# Redesigning a nanobody against a mushroom BTB domain-containing protein

The target is a BTB domain-containing protein from Agaricus bisporus var. burnettii.

Target sequence: MQATTESFTSVPEDLIIRGADIVFMTDDGSKFHVHAYFFTRESVYWQQKLTGHNKPHHPLSKRYTPNDPYIIQDVDSRDLRKFLRVFYNTRYGDYSFFSKFDWIDILSIAHKWEFPQVKALSKRYLGTMGYGVVERTCGVHCTRIVDDEMIDRSYPNQVYLISCGHEI

Starting nanobody, numbered sequentially along the chain: QVKLQESGGGLVQPGESLTLSCAVSVRLKDLIAVGWYRQAPGKQREMVASILGKVYPKYLDSVKGRFTVSRDNTKNTVKLQMNSLKPEDTAIYYCNAVKRGPADDDEYWGQGTQVTVSS

Here is the predicted structure of the unmutated complex.
């Protein structure tokens, strides 16, 4: 099934798919042909997953192919598509098409996958929309970022980023 | 870690059907792939059918249209429906599961179940 779940590849694709060297697949079977460079440049998490010092050197294009993609289970296809638009947006510096909810979704992924520059971008846009971002380490199982109207007077609404510090 | 137990093998006539079942000791949603491999005497183990993620099946070309792999998340089982069996399908069939590891992925195998299609 290749229908609407690959919307960023259905834009004029020449620039987007040229040089794509890996395939991600989410649990629903949606495949994303992407450039590993954006992930390895921006995220220590993904640098370790894809190229790490201890991994055998194989060309990524031979390891994560359309028939044997890298399986992503912690982000669904809708959210992955939003996140990828951060890198594939051709309207440089203009992300006005993202709502506050889109930025919350993007921020959650950037936090989990350790993309500090995407986190900073998301916080900046959320700030212009009146939302503050508070990072916490939870002492219990973490589930998700919760949108909340909190008491920070500079930002009447709060978004919590939670890092799991498991206590069991 | 992950324990896999196959069942459902046996001796059948050409053209008949069998259903293999694999009981999995962890939730299937925690696995990145589950499926079936087979090994005939004197041959290398080969992938027969696999489900990547939750929903994406892959099949060996020679079994497409005859075999169907499926999973049941509530029973934690993976099944292989084998129809129109042929003598060349005779092999030991192994359940396989792959779990995402911190660095490399971990692969798990069952002990195998014999399928024999008499000529």
């Amino acid at each position: 099934m290749q229908a609407t779940t690959e919307s960023f590849t259905s834009v004029p694709e020449d620039l987007i798919i040229r040089g794509a060297d890996i395939v991600f697949m989410t649990d629903d079977g949606s495949k994303f042909h992407v450039h590993a460079y954006f992930f390895t440049r921006e995220s220590v998490y993904w640098q370790q997953k894809l190229t790490g010092h201890n991994k055998p050197h194989h060309p990524l294009s031979k390891r994560y192919t359309p028939n044997d993609p890298y399986i992503i289970q912690d982000v669904d296809s809708r959210d992955l598509r939003k996140f990828l638009r951060v890198f594939y947006n051709t309207r440089y510096g203009d992300y006005s098409f993202f709502s506050k909810f889109d930025w919350i979704d993007i921020l959650s992924i950037a936090h989990k996958w350790e993309f500090p520059q995407v986190k900073a971008l998301s916080k900046r846009y959320l700030g212009t929309m009146g939302y503050g971002v508070v990072e916490r380490t939870c002492g219990v199982h973490c589930t998700r970022i919760v949108d909340d109207e909190m008491i920070d007077r500079s930002y009447p609404n709060q978004v919590y980023l939670i890092s799991c510090g498991h206590e069991i | 870690q992950v324990k896999l137990q196959e069942s459902g093998g046996g001796l059948v006539q050409p053209g008949e059907s069998l259903t293999l079942s694999c009981a999995v000791s962890v939730r299937l949603k925690d696995l990145i792939a589950v499926g079936w491999y087979r090994q005939a005497p004197g041959k290398q183990r080969e992938m027969v059918a696999s489900i990547l993620g939750k929903v994406y099946p892959k099949y060996l070309d020679s079994v497409k249209g005859r075999f169907t792999v499926s999973r049941d998340n509530t029973k934690n089982t993976v099944k292989l429906q084998m129809n129109s069996l042929k003598p060349e399908d005779t092999a030991i069939y192994y359940c396989n599961a792959v779990k995402r590891g911190p660095a490399d992925d971990d692969e798990y195998w069952g002990q195998g179940t014999q399928v024999t299609v008499s000529s």

All structures and binding outcomes here are computed predictions, not measurements.

## 1. Candidate V55N/Y56F

Both mutations lie in the binder's CDR2, where V55 rests against target D28, and Y56 contacts target M25 and K31, hydrogen bonding to the lysine. V55N/Y56F is expected to raise affinity for the target, and it becomes the working design.

N55 finds no lasting partner, while F56 lies against target M25, D28 and G29. Without its hydroxyl, the ring may settle better over the methionine and the exposed backbone at the glycine, though either mutation could be responsible.

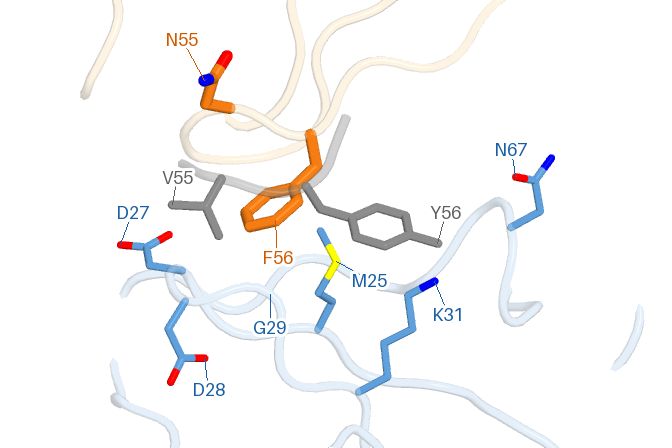
Binder mutations Y56F and V55N, old side chains gray and new ones orange, with target M25, D28, G29 and K31 in blue. Only one of the repeated predictions is pictured each time, with dashes for its possible hydrogen bonds; some don't hold up in repeat predictions, and the text doesn't count them.

## 2. Candidate K58Y/P102T

Binder K58, in CDR2, forms a salt bridge with target D68, and the backbone of P102, in CDR3, hydrogen bonds to target K49. In the K58Y/P102T variant, predicted recognition of the target is far poorer than in the working design.

No reliable binding mode emerges. Leaving target D68 without a positive partner could be costly, but that effect cannot be separated from the CDR3 change.

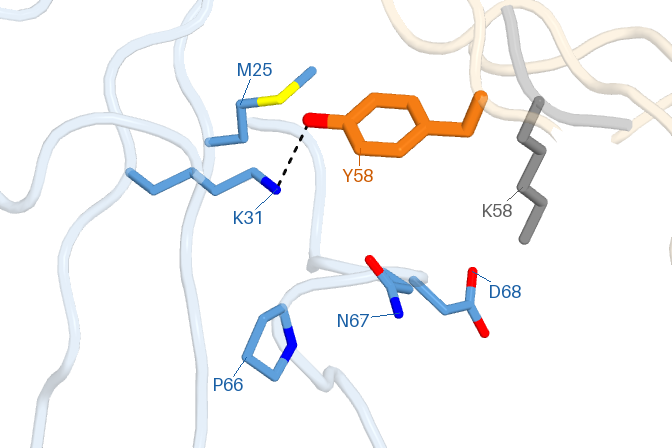
Binder mutation K58Y beside target P66, N67 and D68.

## 3. Candidate A33Y/N55V/F56E

Binder A33, in CDR1, and N55 have no steady contacts, whereas F56 covers target M25, D28 and G29. Against the working design, the computed binding outcome for A33Y/N55V/F56E is a large loss.

The nanobody cannot be placed with confidence. I suspect the glutamate, which would replace a ring with negative charge beside target D27 and D28.

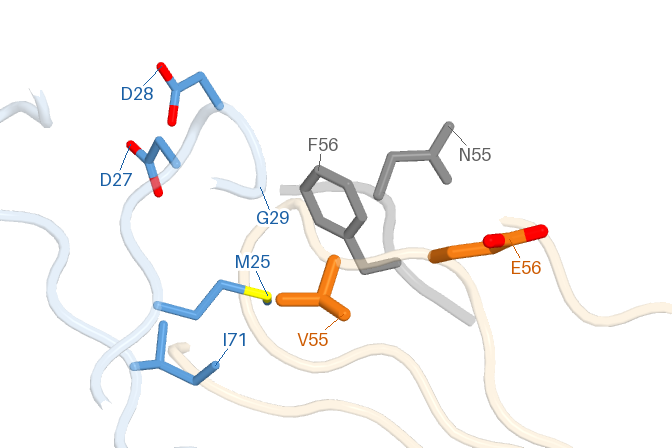
Binder mutations F56E and N55V, laid onto the working design's pose, near target M25, D27, D28 and G29.

## 4. Candidate A33K/K58Y

Binder A33 is still unengaged, and K58 still pairs with target D68. A33K/K58Y is expected to strengthen binding, and both mutations are carried forward.

The nanobody shifts: K33 now bridges to target D68, Y58 leans on target N67, and framework M47 also meets target D68. Binder L31 loses its backbone hydrogen bond to target Q73, and binder I32 loosens from target I71. Handing the salt bridge to K33 plausibly frees position 58 for a ring, a compensation that candidate 2 lacks.

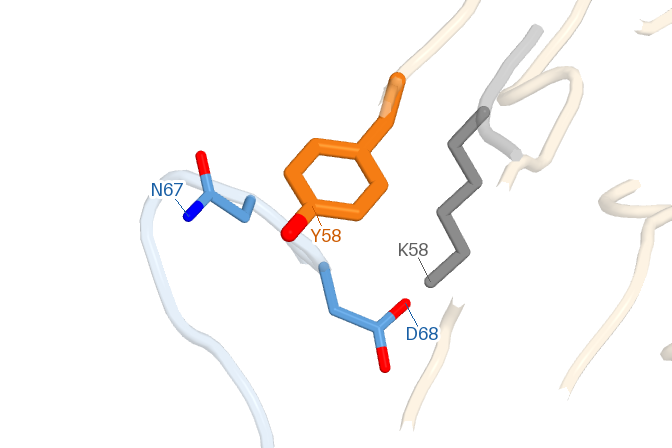
Binder mutation K58Y with target N67 and D68.

## 5. Candidate L52V/G101V

Binder L52, in CDR2, sits against target P69, and G101, in CDR3, grazes target K49. With L52V/G101V, modelled recognition falls far below that of the working design.

There is no trustworthy pose to inspect. Valine may fill the space by the target proline less well, or its branching may restrict a CDR3 conformation that glycine allows.

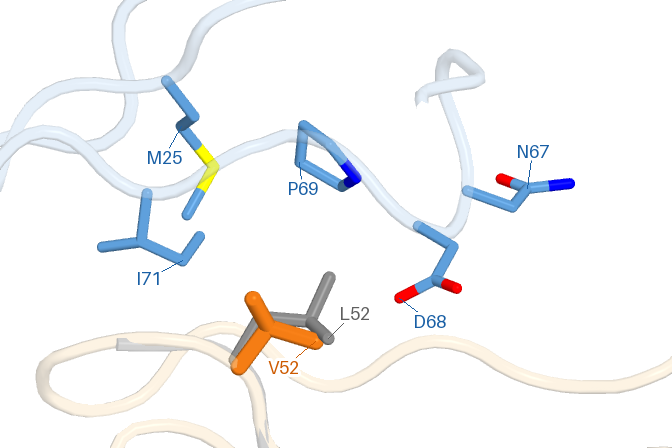
Binder mutation L52V near target M25, P69 and I71.

## 6. Candidate F56I/D104Y/D105N

Binder F56 occupies the patch around target M25. In CDR3, D104 contacts target H53 and D105 brushes target Y70. The predicted result for F56I/D104Y/D105N is a heavy loss relative to the working design.

The complex is too uncertain to yield contacts. Isoleucine keeps position 56 hydrophobic but lacks a flat face, which may matter, as may removing two CDR3 charges at once.

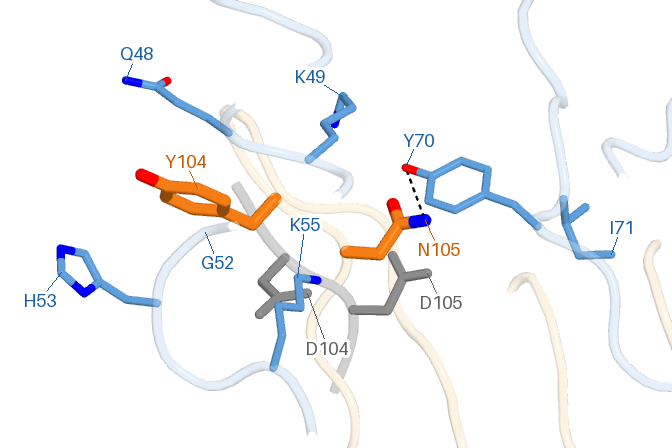
Binder mutations D104Y and D105N among target K49, H53, K55 and Y70.

## 7. Candidate F56E/R100Q

Along with F56 on the target's M25 patch, this candidate changes CDR3 residue R100, which lies along target Y70 and hydrogen bonds to the backbone of target I71. F56E/R100Q is expected to lower affinity sharply.

No convincing arrangement results. Glutamate would again face the target's aspartates, and glutamine offers less surface to the target tyrosine, so both may contribute.

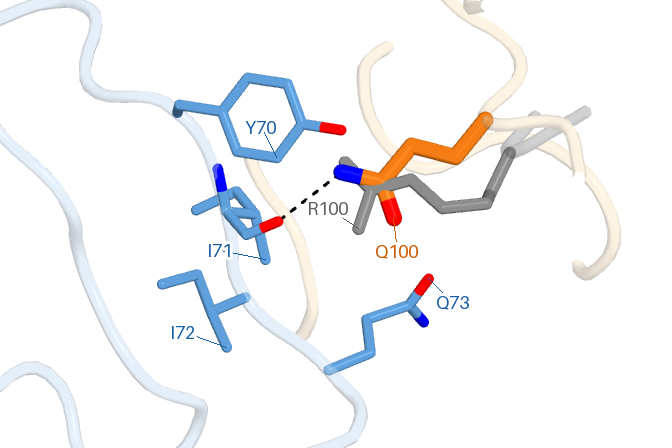
Binder mutation R100Q beside target Y70, I71 and Q73.

## 8. Candidate F56T/P102L

Binder F56 spans target M25, D28 and G29, while P102 now only skims target K49. In the F56T/P102L variant, predicted recognition is much poorer than in the working design.

T56 retains only target M25. The backbones of binder L102 and G101 gain hydrogen bonds to target K49, binder K54 trades its salt bridge with target D27 for a backbone hydrogen bond, and binder M47 leaves target D68. The added bonds apparently cannot repay the lost packing and charge pairing.

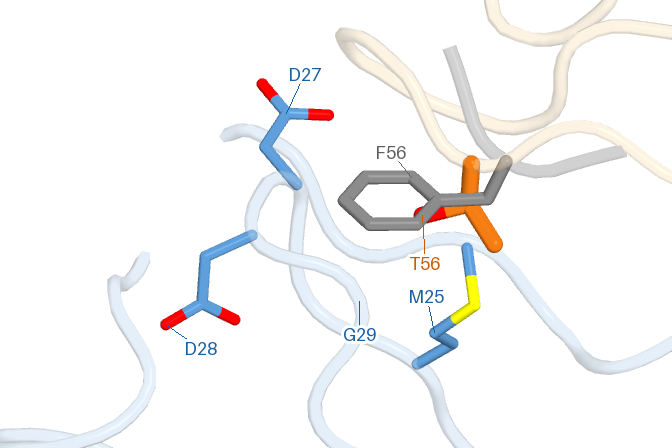
Binder mutation F56T with target M25, D27, D28 and G29.

## 9. Candidate L52V/Y58F/D104N

Binder L52, Y58 and D104 contact target P69, N67 and H53, respectively. Compared with the working design, the computed outcome for L52V/Y58F/D104N is a loss.

The pose moves. V52 meets target M25 and I71, F58 meets target M25, N67 and P69, and N104 hydrogen bonds to target K55. Binder F56 also reaches the target's N terminus. These contacts may be worth less than those surrendered: binder M47 against target D68, and the salt bridge from binder K54 to target D27.

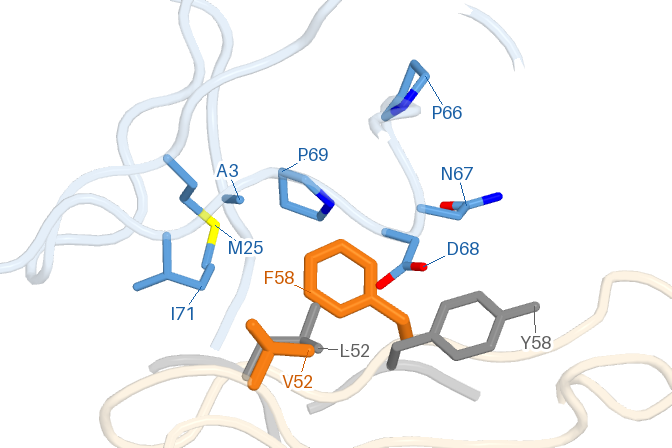
Binder mutations Y58F and L52V near target M25, N67, P69 and I71.

## 10. Candidate I32L/G101R

Both positions make only glancing contact, CDR1 residue I32 with target I71 and Q73, and binder G101 with target K49. I32L/G101R is expected to weaken binding greatly.

The binding mode is unresolved, and such light contacts explain little. One possibility is that a bulky, positive arginine is unwelcome beside target K49.

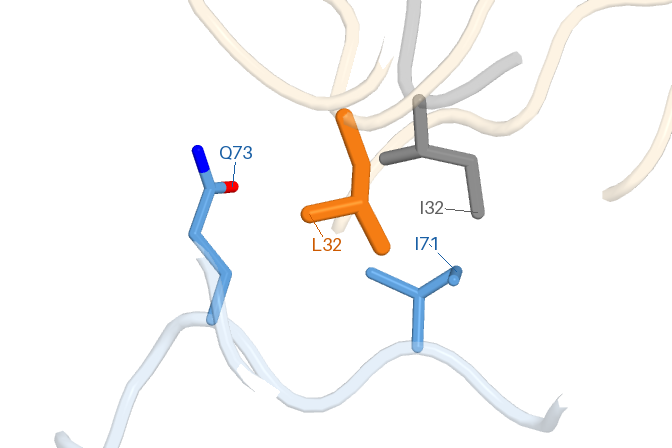
Binder mutation I32L with target I71 and Q73.

## 11. Candidate G101S/P102T/D104M

In CDR3, G101 and P102 lightly touch target K49, and D104 rests on target H53. In the G101S/P102T/D104M variant, predicted recognition improves, making this the working design.

The S101 backbone hydrogen bonds to target K49, T102 still only grazes that lysine, and M104 lies across target T51, G52 and S61. Flexible, nonpolar methionine may fit this surface better than aspartate, although the three mutations share the credit. The gain comes despite binder R100 approaching the like charge of target K49.

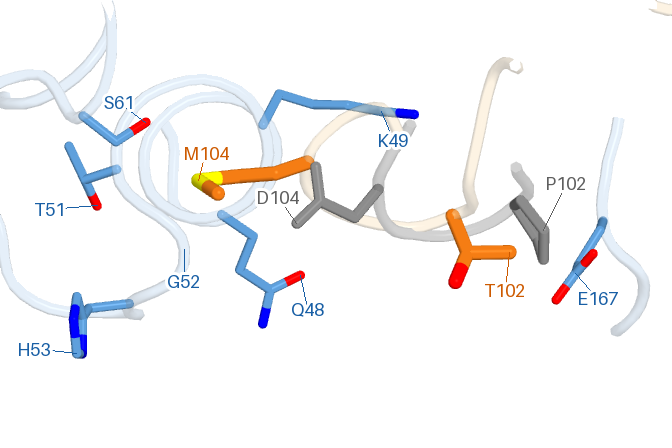
Binder mutations D104M and P102T among target K49, T51, G52, H53 and S61.

## 12. Candidate I32A/D105V

Binder I32 just reaches target I71 and Q73, and D105 just reaches target Y70. The modelled outcome for I32A/D105V is a large loss against the working design.

A32 keeps the same faint contacts and V105 brushes target N54, but the whole nanobody moves. Binder Y37 gains hydrogen bonds to target R63 and D68, binder K33 nears the positive target R63, and binder F56 comes off target M25 and D28. Residues with little direct contact may therefore help set the orientation.

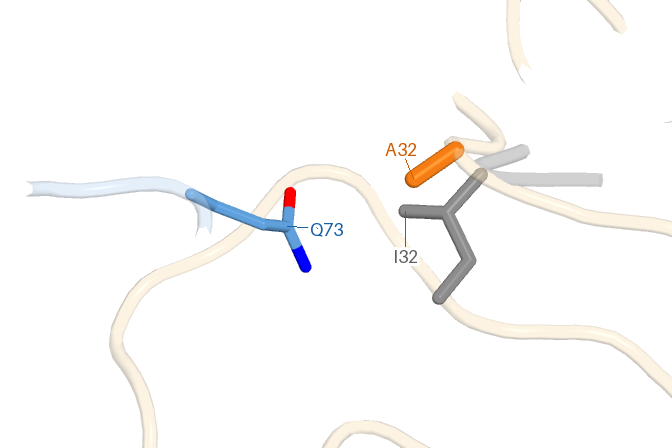
Binder mutation I32A beside target Q73.

## 13. Candidate F56S/Y58K

Two CDR2 rings change together: F56, against target M25 and D27 through G29, and Y58, against target N67. F56S/Y58K is expected to reduce affinity severely.

No dependable pose remains. Serine is probably too small to cover the patch, and lysine at 58 may add little now that binder K33 pairs with target D68.

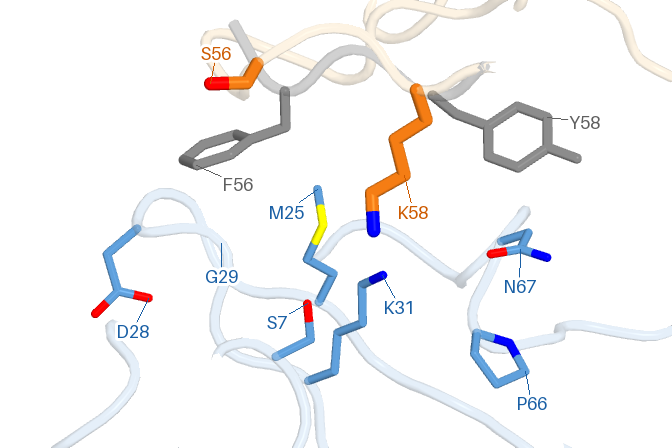
Binder mutations F56S and Y58K, laid onto the working design's pose, near target M25, D28, G29 and N67.

## 14. Candidate K54R/R100Y

Binder K54 contacts target D27, while R100 engages target Y70 and the backbone of target I71. With K54R/R100Y, computed recognition is far worse than in the working design.

The placement is again uncertain. Tyrosine would remove the like charge near target K49, but may not reproduce arginine's reach and hydrogen bonding. K54R could also contribute, conservative as it looks.

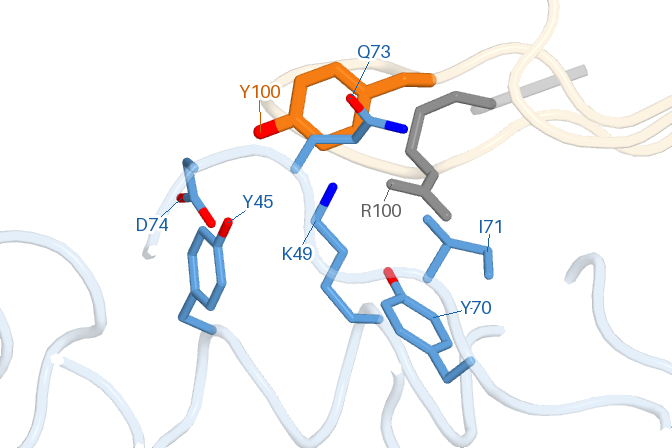
Binder mutation R100Y with target K49, Y70, I71 and Q73.

## 15. Candidate P57L/R100Q

Binder P57, in CDR2, has no stable partner, and R100 holds target Y70 and I71. The predicted binding outcome for P57L/R100Q, set against the working design, is a loss.

L57 scarcely reaches target M1. Q100 preserves the hydrogen bond to the target I71 backbone but loses the packing on target Y70, and binder M104 slips off target T51 and S61. This suggests that arginine supplies more than a hydrogen bond, perhaps a cation–π interaction that steadies CDR3.

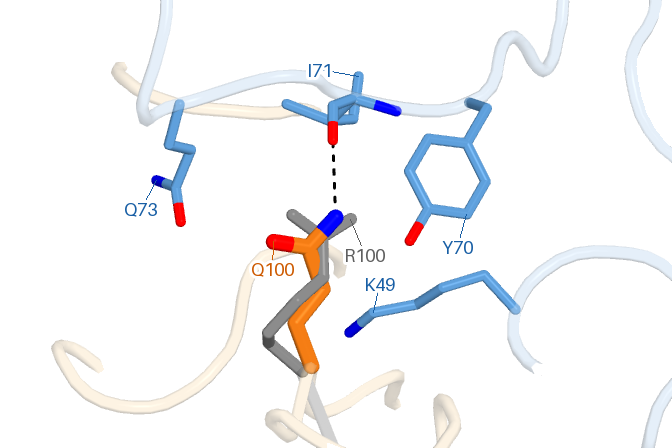
Binder mutation R100Q near target K49, Y70 and I71.

## 16. Candidate S101A/A103G

Binder S101 hydrogen bonds through its backbone to target K49, and A103 skims target Q48 and K49. S101A/A103G is expected to leave affinity about the same, so the working design is unchanged.

A101 keeps the backbone bond and G103 adds one to the same lysine, while binder M47 loses contact with target N67. The serine hydroxyl appears dispensable.

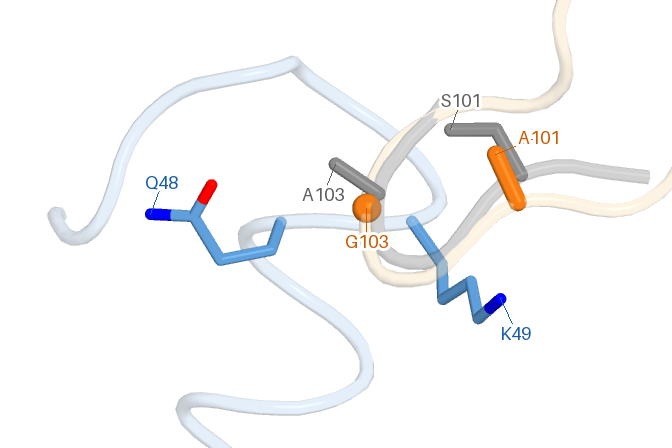
Binder mutations A103G and S101A beside target Q48 and K49.

## The final design and what the target favors

The best design is candidate 11, carrying A33K/V55N/Y56F/K58Y/G101S/P102T/D104M. It is predicted to bind far better than the starting nanobody, with a confidently modelled interface.

Final sequence: QVKLQESGGGLVQPGESLTLSCAVSVRLKDLIKVGWYRQAPGKQREMVASILGKNFPYYLDSVKGRFTVSRDNTKNTVKLQMNSLKPEDTAIYYCNAVKRSTAMDDEYWGQGTQVTVSS

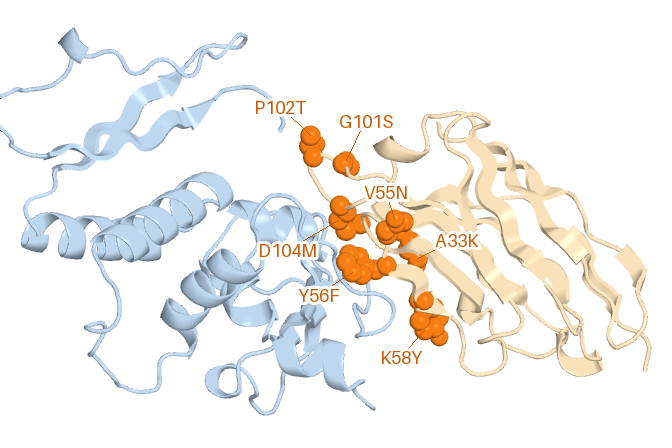
The whole final complex, with the target pale blue, the binder pale orange and side chains that differ from the start as orange spheres.

Since every candidate combines mutations, preferences at single positions are inferences. In CDR2, the predictions favor phenylalanine at 56 over target M25 and D27 through G29, leucine at 52 against target P69, and lysine at 54 beside target D27. They favor a positive partner for target D68; with binder K33 in that role, tyrosine at 58 can join framework M47 against target N67.

In CDR3, they favor arginine at 100 for target Y70 and I71, a small residue at 101 whose backbone can reach target K49, and methionine at 104 across target T51, G52 and S61. Binder E107 adds a salt bridge to target K62.

The predictions argue against acidic, small or branched replacements for binder F56, against valine or arginine at binder position 101, and against leaving target D68 unpaired. They also favor keeping binder I32 and D105: slight as their contacts are, every candidate that changes either is predicted to bind much more weakly.